Designing a minibinder against a bacterial protein-tyrosine phosphatase

An arginine lines the phosphate-binding pocket of the target, a bacterial protein-tyrosine phosphatase, and the binding site runs from that pocket across neighbouring loops to a helix. All structures and outcomes here are computed, with each effect judged from a modelled interface rather than measured.

Target sequence: MRFNNILIVCVGNICRSPMTEAIFKLHLQQAQSPIKVSSAGIGALIGHPADPFVNEILREQKGIDCSAHRARQLNKEMLAESELILVMENVHCKKIKRQFPAACGKVHLLGNWSNFEIPDPYKMPKQFFVDIYHLILQGVEEWQTKLT

Starting binder, 68 residues: SRRDRRILRRLLREMRRAGAELSGDEKFSRLFGLYRDARRNKVSRRSYSALMRIFRRIKFEEMGDAYI

This is the structural model for those sequences.
Amino acid sequence: MRFNNILIVCVGNICRSPMTEAIFKLHLQQAQSPIKVSSAGIGALIGHPADPFVNEILREQKGIDCSAHRARQLNKEMLAESELILVMENVHCKKIKRQFPAACGKVHLLGNWSNFEIPDPYKMPKQFFVDIYHLILQGVEEWQTKLT
Amino acid sequence: SRRDRRILRRLLREMRRAGAELSGDEKFSRLFGLYRDARRNKVSRRSYSALMRIFRRIKFEEMGDAYI
Repeated sequence: MRFNNILIVCVGNICRSPMTEAIFKLHLQQAQSPIKVSSAGIGALIGHPADPFVNEILREQKGIDCSAHRARQLNKEMLAESELILVMENVHCKKIKRQFPAACGKVHLLGNWSNFEIPDPYKMPKQFFVDIYHLILQGVEEWQTKLT
Repeated sequence: SRRDRRILRRLLREMRRAGAELSGDEKFSRLFGLYRDARRNKVSRRSYSALMRIFRRIKFEEMGDAYI
């Protein structure tokens, strides 16, 4: 199977998954890869923008503006369109596999290759978002090497 | 590894003791420090899962259902 679409999933789709989506898009663009990246939430704050700290950090670290991001609720159609589904925590894996059994073989941790999960920074100080950014960056880079 | 398990046990004991005496922000700063140390020492997937369970527990205690 050729990888055309990657779906990034967290709970709210305002902190971890928008950050991951933005970083992955940039890295794949720089590598001239045609792979498309999108994101959604298991329990999304539908229509909300990314957390202000997400946009601040992405701008500072990568020159990325994600102010156009609006949170979306994960659904069966999004899962079906994607060959790879990357989640933040093992509990996210279990929830998706339970609710959408057909996606079972496609769901993996962003931190799979170095055996880590990505804690939720929501409502925490900016330094925790910086810490999360570094975890996300590692996961994106490690997955990129496996896809190329 | 035995080193991995010793490091994790020490980290978890420190976290339990600190949790009783610290504010929520201090608990999270220590938890992230412990998480960075675990990453640096390349601990097992089970060790990371244990840290994540502690993180989720503390976040629920401090913030309720503010987990996203």

The binder lays its second and third helices against the target and puts the end of its tail into the pocket, beside the target's R16. All mutations are in the binder. Each design is made from, and compared with, the best one so far, called the current lead, which at first is the starting binder.

Problem. What happens with M52Y in the third helix and I68R at the tip of the tail?

Solution. Predicted binding is much weaker. In the current lead, M52 lies against the target's E89, E117 and P119, while I68 nestles among the target's G12, I14, L45 and Y122. The mutant cannot be placed reliably. A rigid ring may crowd the first site, or a positive charge may be unwelcome near the target's R16; either could be responsible.

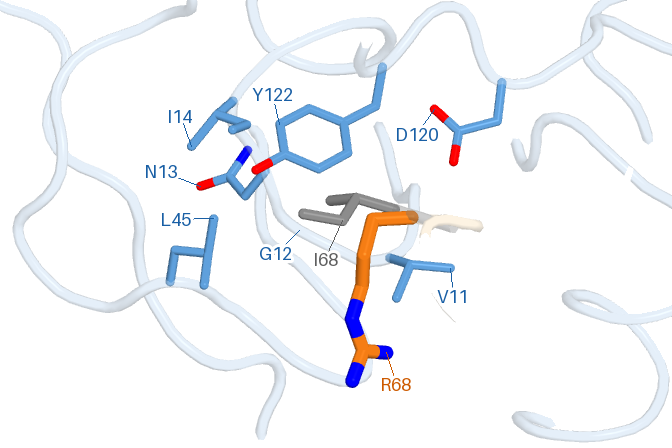
I68R beside the target's G12, I14, L45 and Y122, with the old side chain gray, the new one orange and target residues blue. Throughout, dashed lines are the polar contacts of just the one model drawn; the text follows the consensus of the predictions, so the two can differ.

Problem. How does the binder fare with R56W in the third helix and I68T?

Solution. It comes out far behind in the prediction, with no dependable bound structure. R56 forms a salt bridge with the target's E89 and leans on V91, and tryptophan cannot supply that charge. Threonine also offers the pocket less hydrophobic surface than isoleucine. The two effects cannot be separated.

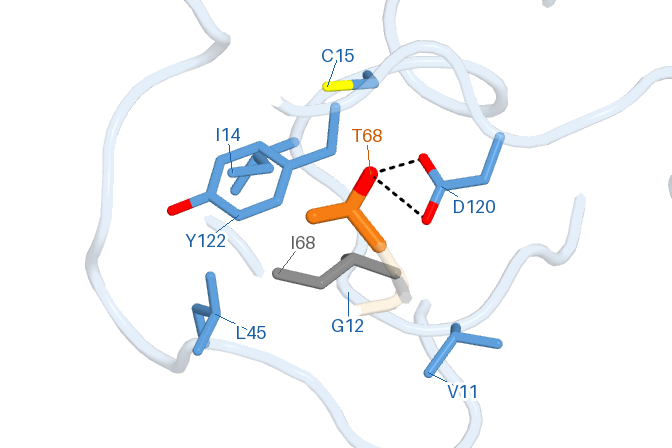
I68T with the target's G12, I14, C15 and Y122.

Problem. What do S29A in the second helix and K59F in the third do together?

Solution. They are expected to reduce affinity sharply, and the binding arrangement becomes uncertain. S29 only grazes the target's F128, whereas K59 makes a salt bridge with the target's D120, hydrogen-bonds to the backbone of D120 and Y122, and rests on M124. Phenylalanine can make none of those polar bonds, so K59F is the likelier cause.

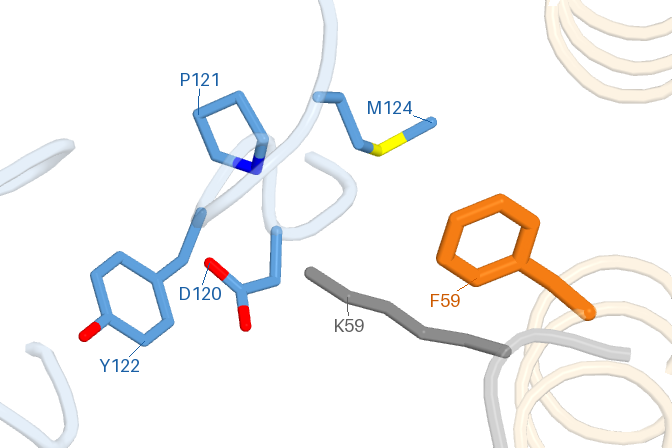
K59F laid onto the earlier design's pose, near the target's D120, Y122 and M124.

Problem. What is the effect of M52I with Y67R in the tail?

Solution. The design is predicted to bind more weakly. I52 keeps contact with the target's E117 and P119 but loses E89, perhaps because it lacks methionine's reach. Y67 brushes the target's V11 and D120, and R67 brushes only V11. The loss at position 52 looks more substantial, though the pair does not prove it responsible.

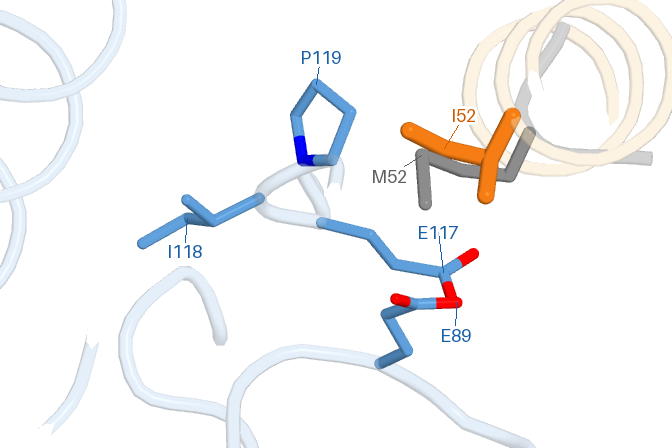
M52I against the target's E89, E117 and P119.

Problem. Where do Y35I in the second helix and K59T leave the binder?

Solution. They leave it behind in the prediction, without a trustworthy placement. Y35 hydrogen-bonds to the backbone of the target's E117 and touches P119 and L135; isoleucine has no hydroxyl for that bond. Threonine is short and uncharged, so it probably cannot replace the bonds of K59 to the target's D120 and Y122. Either change could matter.

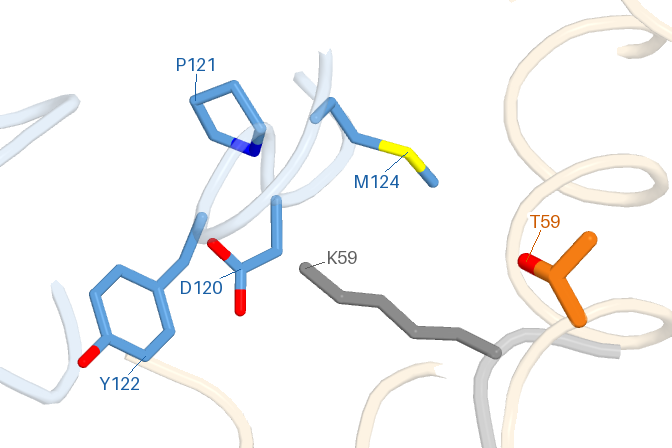
K59T near the target's D120, Y122 and M124.

Problem. What follows from R56F together with A66F in the tail?

Solution. Predicted binding is far weaker, and the model finds no convincing complex. Phenylalanine at 56 gives up the charge that pairs with the target's E89. A66 only skims the target's D120 and Y122, but a ring there could crowd the tail, so the salt bridge is not the only suspect.

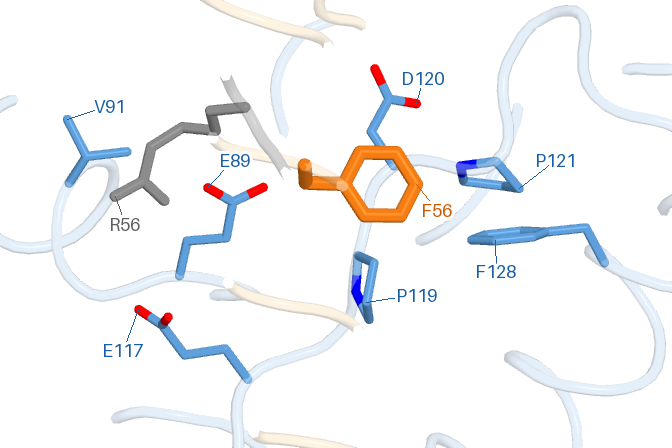
R56F with the target's E89, V91 and D120.

Problem. What does S49N, in the third helix, do alone?

Solution. It is expected to reduce affinity. S49 hydrogen-bonds to the target's E117, and with asparagine the binder's position is no longer well defined. An amide can also donate a hydrogen bond, so the size and geometry of serine probably matter as well as its polarity.

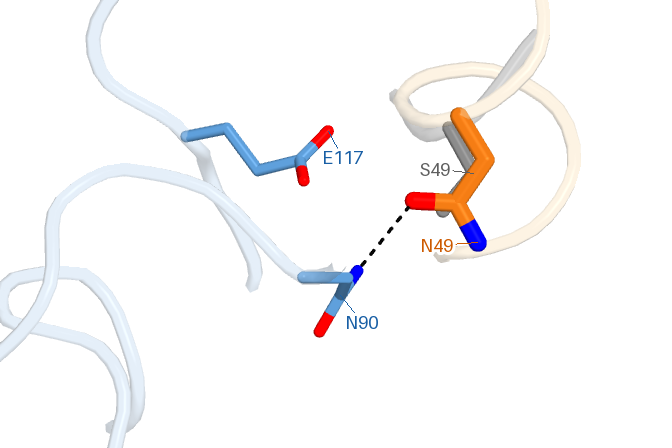
S49N beside the target's N90 and E117.

Problem. How do D25E and F32Q, both in the second helix, change the prediction?

Solution. The design comes out behind. F32 sits among the target's P119, F128, D131 and I132. Q32 instead hydrogen-bonds to the backbone of the target's K123 and touches M124 and P125, while E25 loses the contact D25 has with P125. The whole binder shifts, breaking the salt bridge from its R36 to the target's D131. This suggests that the phenylalanine holds the helix in register on a largely hydrophobic patch, although D25E may contribute.

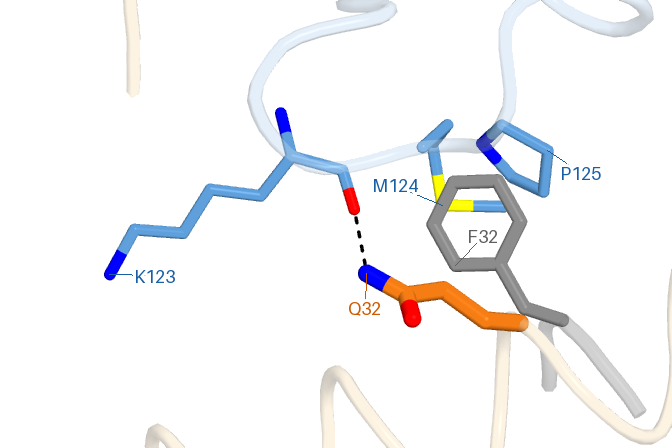
F32Q with the old binder laid onto the new pose, beside the target's K123, M124 and P125.

Problem. What happens with Y67E alone?

Solution. Predicted binding is essentially unchanged, and the mutation is not kept. Where tyrosine makes only glancing contact, E67 fits against the target's V11 and D120, forms a salt bridge with R16 and hydrogen-bonds to H92. It also brings negative charge close to the target's E89 and D120, so attraction and repulsion plausibly cancel.

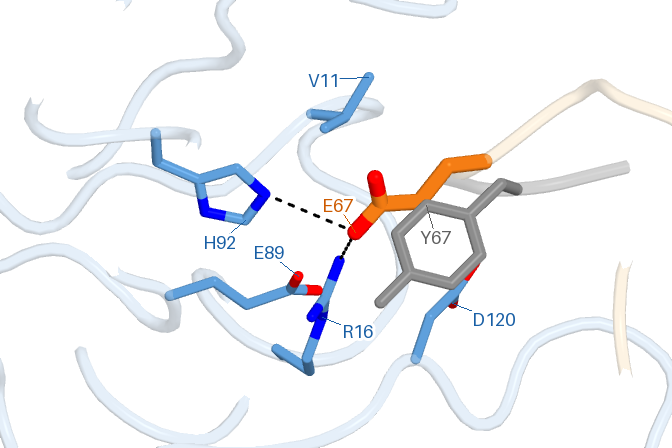
Y67E among the target's V11, R16, E89, H92 and D120.

Problem. What is the result of combining D25G and M52F?

Solution. The binder is predicted to bind much more weakly, and its placement is unreliable. Glycine removes the side chain that touches the target's P125 and may loosen the second helix. Phenylalanine, like tyrosine earlier, may be too rigid to follow methionine's path along the target's E89, E117 and P119. Neither effect is isolated.

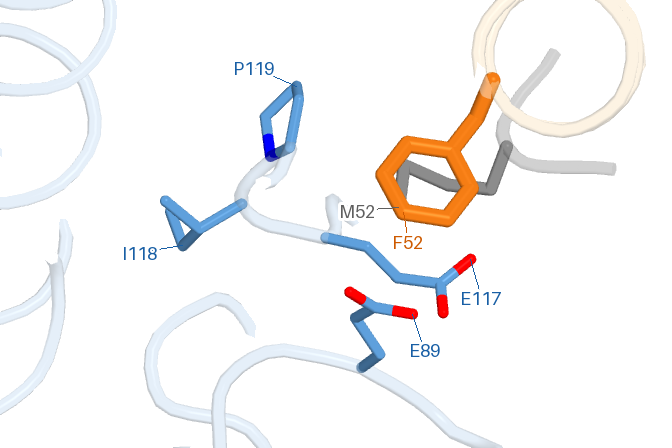
M52F against the target's E89, E117 and P119.

Problem. How does the pairing of R39K in the second helix with R56L perform?

Solution. It falls far behind in the prediction and yields no credible bound structure. R39 lies along the target's L135 and hydrogen-bonds to Q138; lysine keeps the charge but has less reach. Leucine at 56 cannot pair with the target's E89. Aromatic and aliphatic replacements have now both accompanied large losses, which points to the arginine's charge, though each came with another mutation.

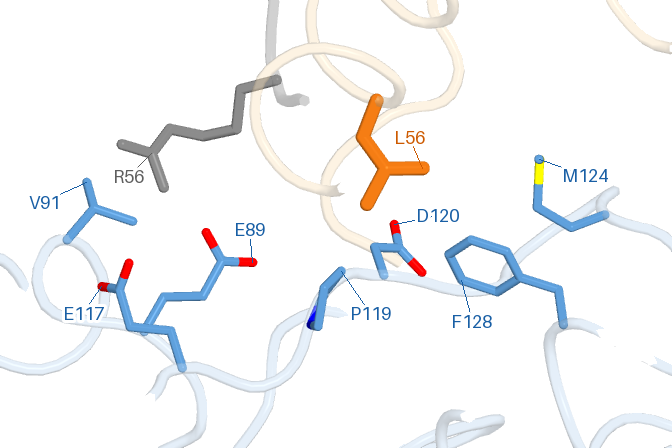
R56L with the target's E89, V91 and D120.

Problem. What comes of S29F with I68Y?

Solution. Predicted binding is weaker. F29 gains contact with the target's P125, Q127 and F128. Y68 keeps the tail's backbone hydrogen bonds to the target's V11, G12, R16 and D120 but no longer touches I14, and the binder's Y35 slips off the target's P119. The larger rings may disturb the fit more than their added surface helps, but the contacts do not show which is responsible.

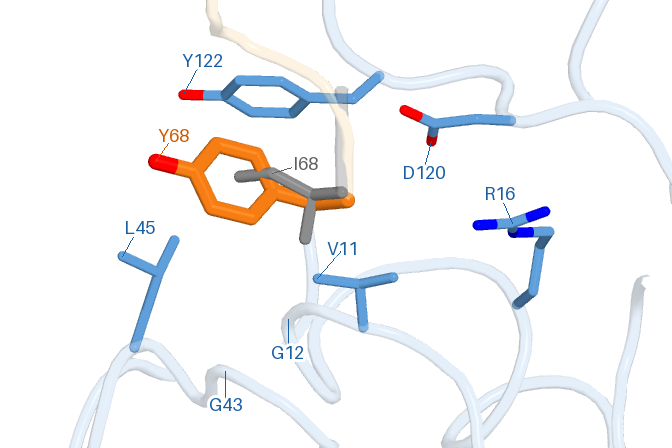
I68Y with the target's V11, G12, R16, L45 and Y122.

Problem. What about S23A, in the loop before the second helix, with I54L in the third?

Solution. This design comes out ahead in the prediction and becomes the current lead. Neither position holds a lasting contact with the target, before or after. Elsewhere, the binder's F32 gains the target's L135, and its A66 settles against the target's K123. The mutations may subtly adjust the binder's own fold, but their contacts do not explain the gain.

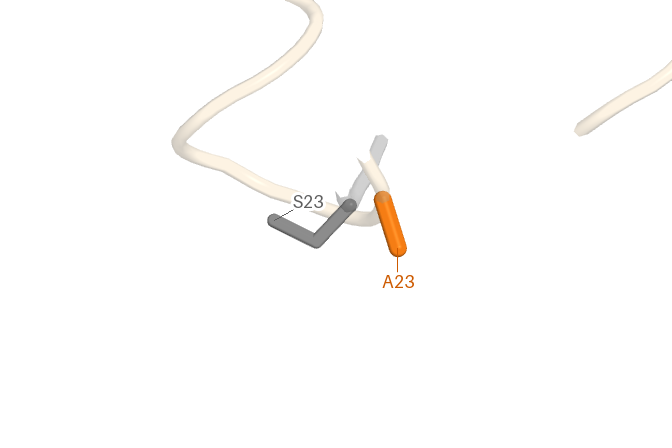
S23A, with no target residue close enough to be drawn.

Problem. What do S29A and D37E, both in the second helix, do to the current lead?

Solution. They are expected to enhance affinity, and both are carried forward. A29 rests on the target's F128, which serine does not steadily reach, while position 37 stays clear of the target. The binder's F32 trades the target's L135 for M124 and I132, and its I68 loses L45. A methyl group suits an aromatic neighbour, and both new residues favor helices, so credit cannot be assigned. The result also strengthens the case against K59F, the earlier partner of S29A.

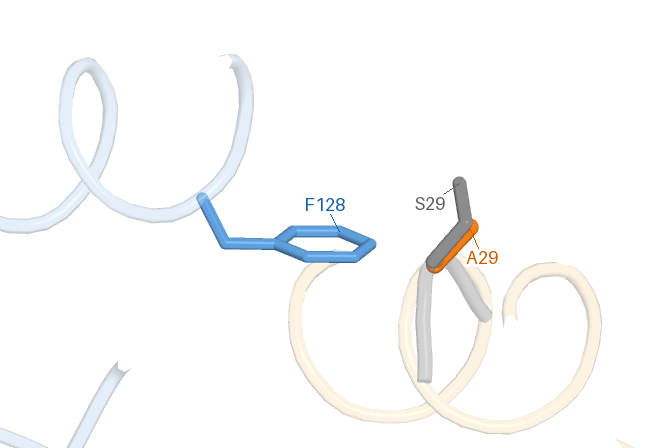
S29A beside the target's F128.

Problem. What does M52V do by itself?

Solution. The binder is predicted to bind more weakly. V52 touches the target's E89 but loses E117 and P119, and the binder's F32 loses the target's M124. Contacts gained by the binder's S49 and Y67 do not compensate. Like isoleucine, valine covers only part of the site, suggesting that a long, flexible side chain is needed to span it.

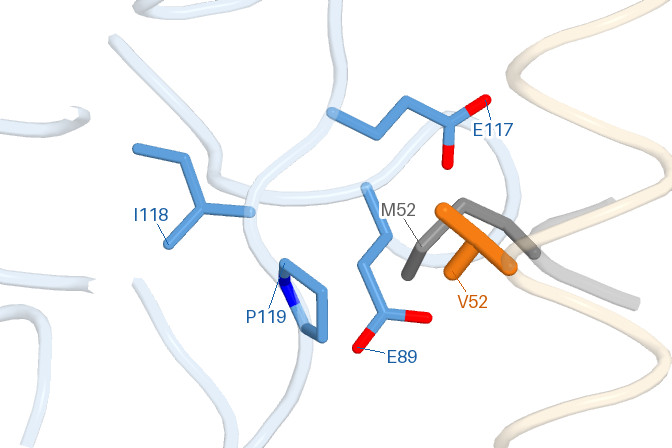
M52V with the target's E89, E117 and P119.

Problem. How does M52R fare alongside Y67F?

Solution. Predicted binding drops steeply, and no bound arrangement is well supported. Arginine is long and might seem suited to the target's E89 and E117, but its bulky charged tip may fit poorly where methionine meets P119. In the current lead, Y67 hydrogen-bonds to the target's E89, which phenylalanine cannot do, so the cause may be shared.

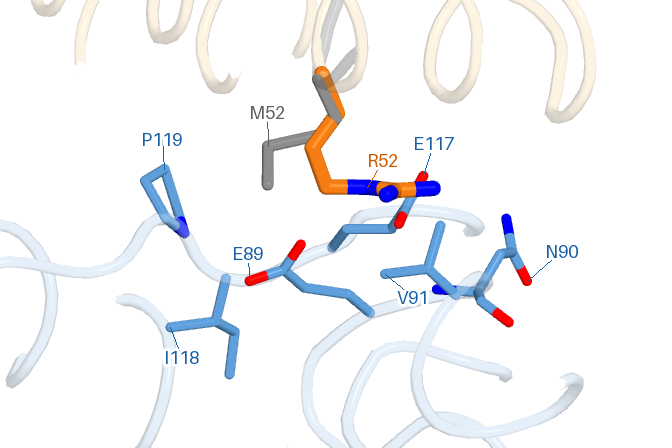
M52R laid onto the earlier design's pose, near the target's E89, E117 and P119.

Problem. What is the effect of D25V with Y48R in the third helix?

Solution. The pair is expected to reduce affinity greatly. V25 keeps the target's P125 and adds M124. Y48 lies against the target's N115 and F116, whereas R48 hydrogen-bonds to the backbone of N115 and lets go of F116. The binder's F32 and F55 also lose the target's M124, and its Y35 loses P119. Removing the ring may unseat both helices, though D25V could play a part.

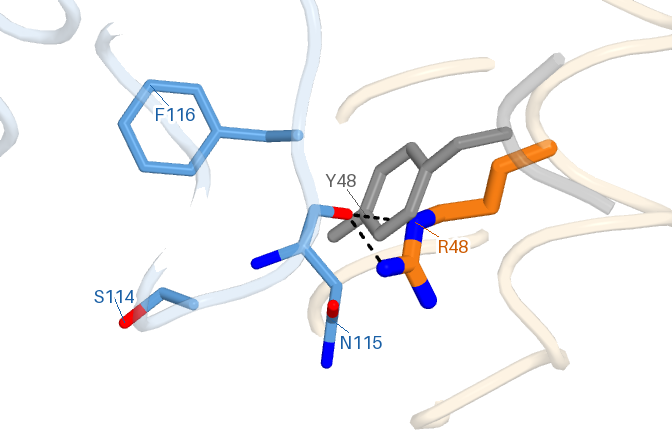
Y48R beside the target's N115 and F116.

Problem. What happens with Y35L alone?

Solution. The design is predicted to bind more tightly and becomes the current lead. L35 keeps contact with the target's P119 but gives up L135 and the hydrogen bond to the backbone of E117. The binder's Y48 takes over that bond, and its R39 moves against the target's F116 while releasing Q138. Leucine may leave these neighbours room to settle. The earlier Y35I result could reflect either isoleucine's different branching or its partner, K59T.

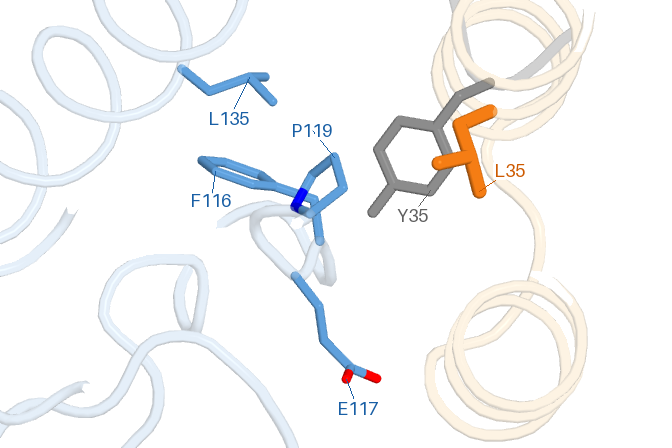
Y35L with the target's F116, E117, P119 and L135.

This is the best design overall. It carries S23A, S29A, Y35L, D37E and I54L, and comes out far ahead of the starting binder in the prediction, with a confidently modelled interface.

Final binder: SRRDRRILRRLLREMRRAGAELAGDEKFARLFGLLREARRNKVSRRSYSALMRLFRRIKFEEMGDAYI

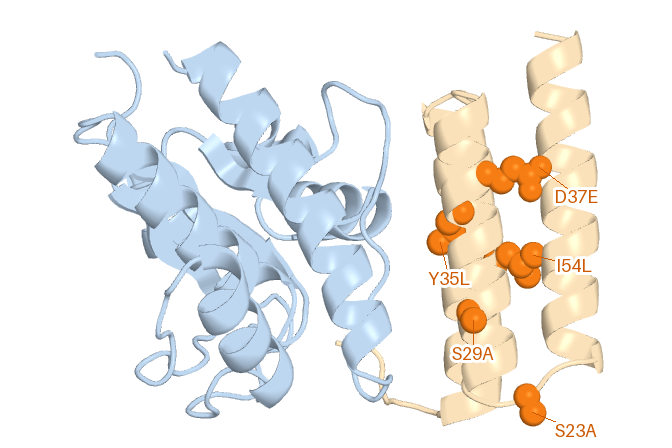
The final complex, with the target pale blue, the binder pale orange and the side chains that differ from the start as orange spheres.

The predictions favor a hydrophobic core over the target's P119, M124, F128 and I132. The binder supplies it with aromatic side chains at 28, 32 and 55, alanine at 29, leucine at 35 and a long, flexible methionine at 52. Around that core, they favor positive charges facing the target's acids: the binder's R36 with D131, R56 with E89 and K59 with D120. Hydrogen bonds complete the rim, from the binder's R45 to the target's N112 and N115, and from its Y48 and small S49 to the target's E117. At the pocket, they favor a terminal isoleucine whose backbone bonds to the target's V11, G12, R16 and D120.

The predictions argue against shortening M52 or enlarging S49, each tested alone, and show no gain from an acid at 67. On the less certain evidence of paired mutations, they also disfavor rings or charge at 52, a polar residue at 32, arginine at 48, replacement of I68, and loss of the positive charge at 56 or 59.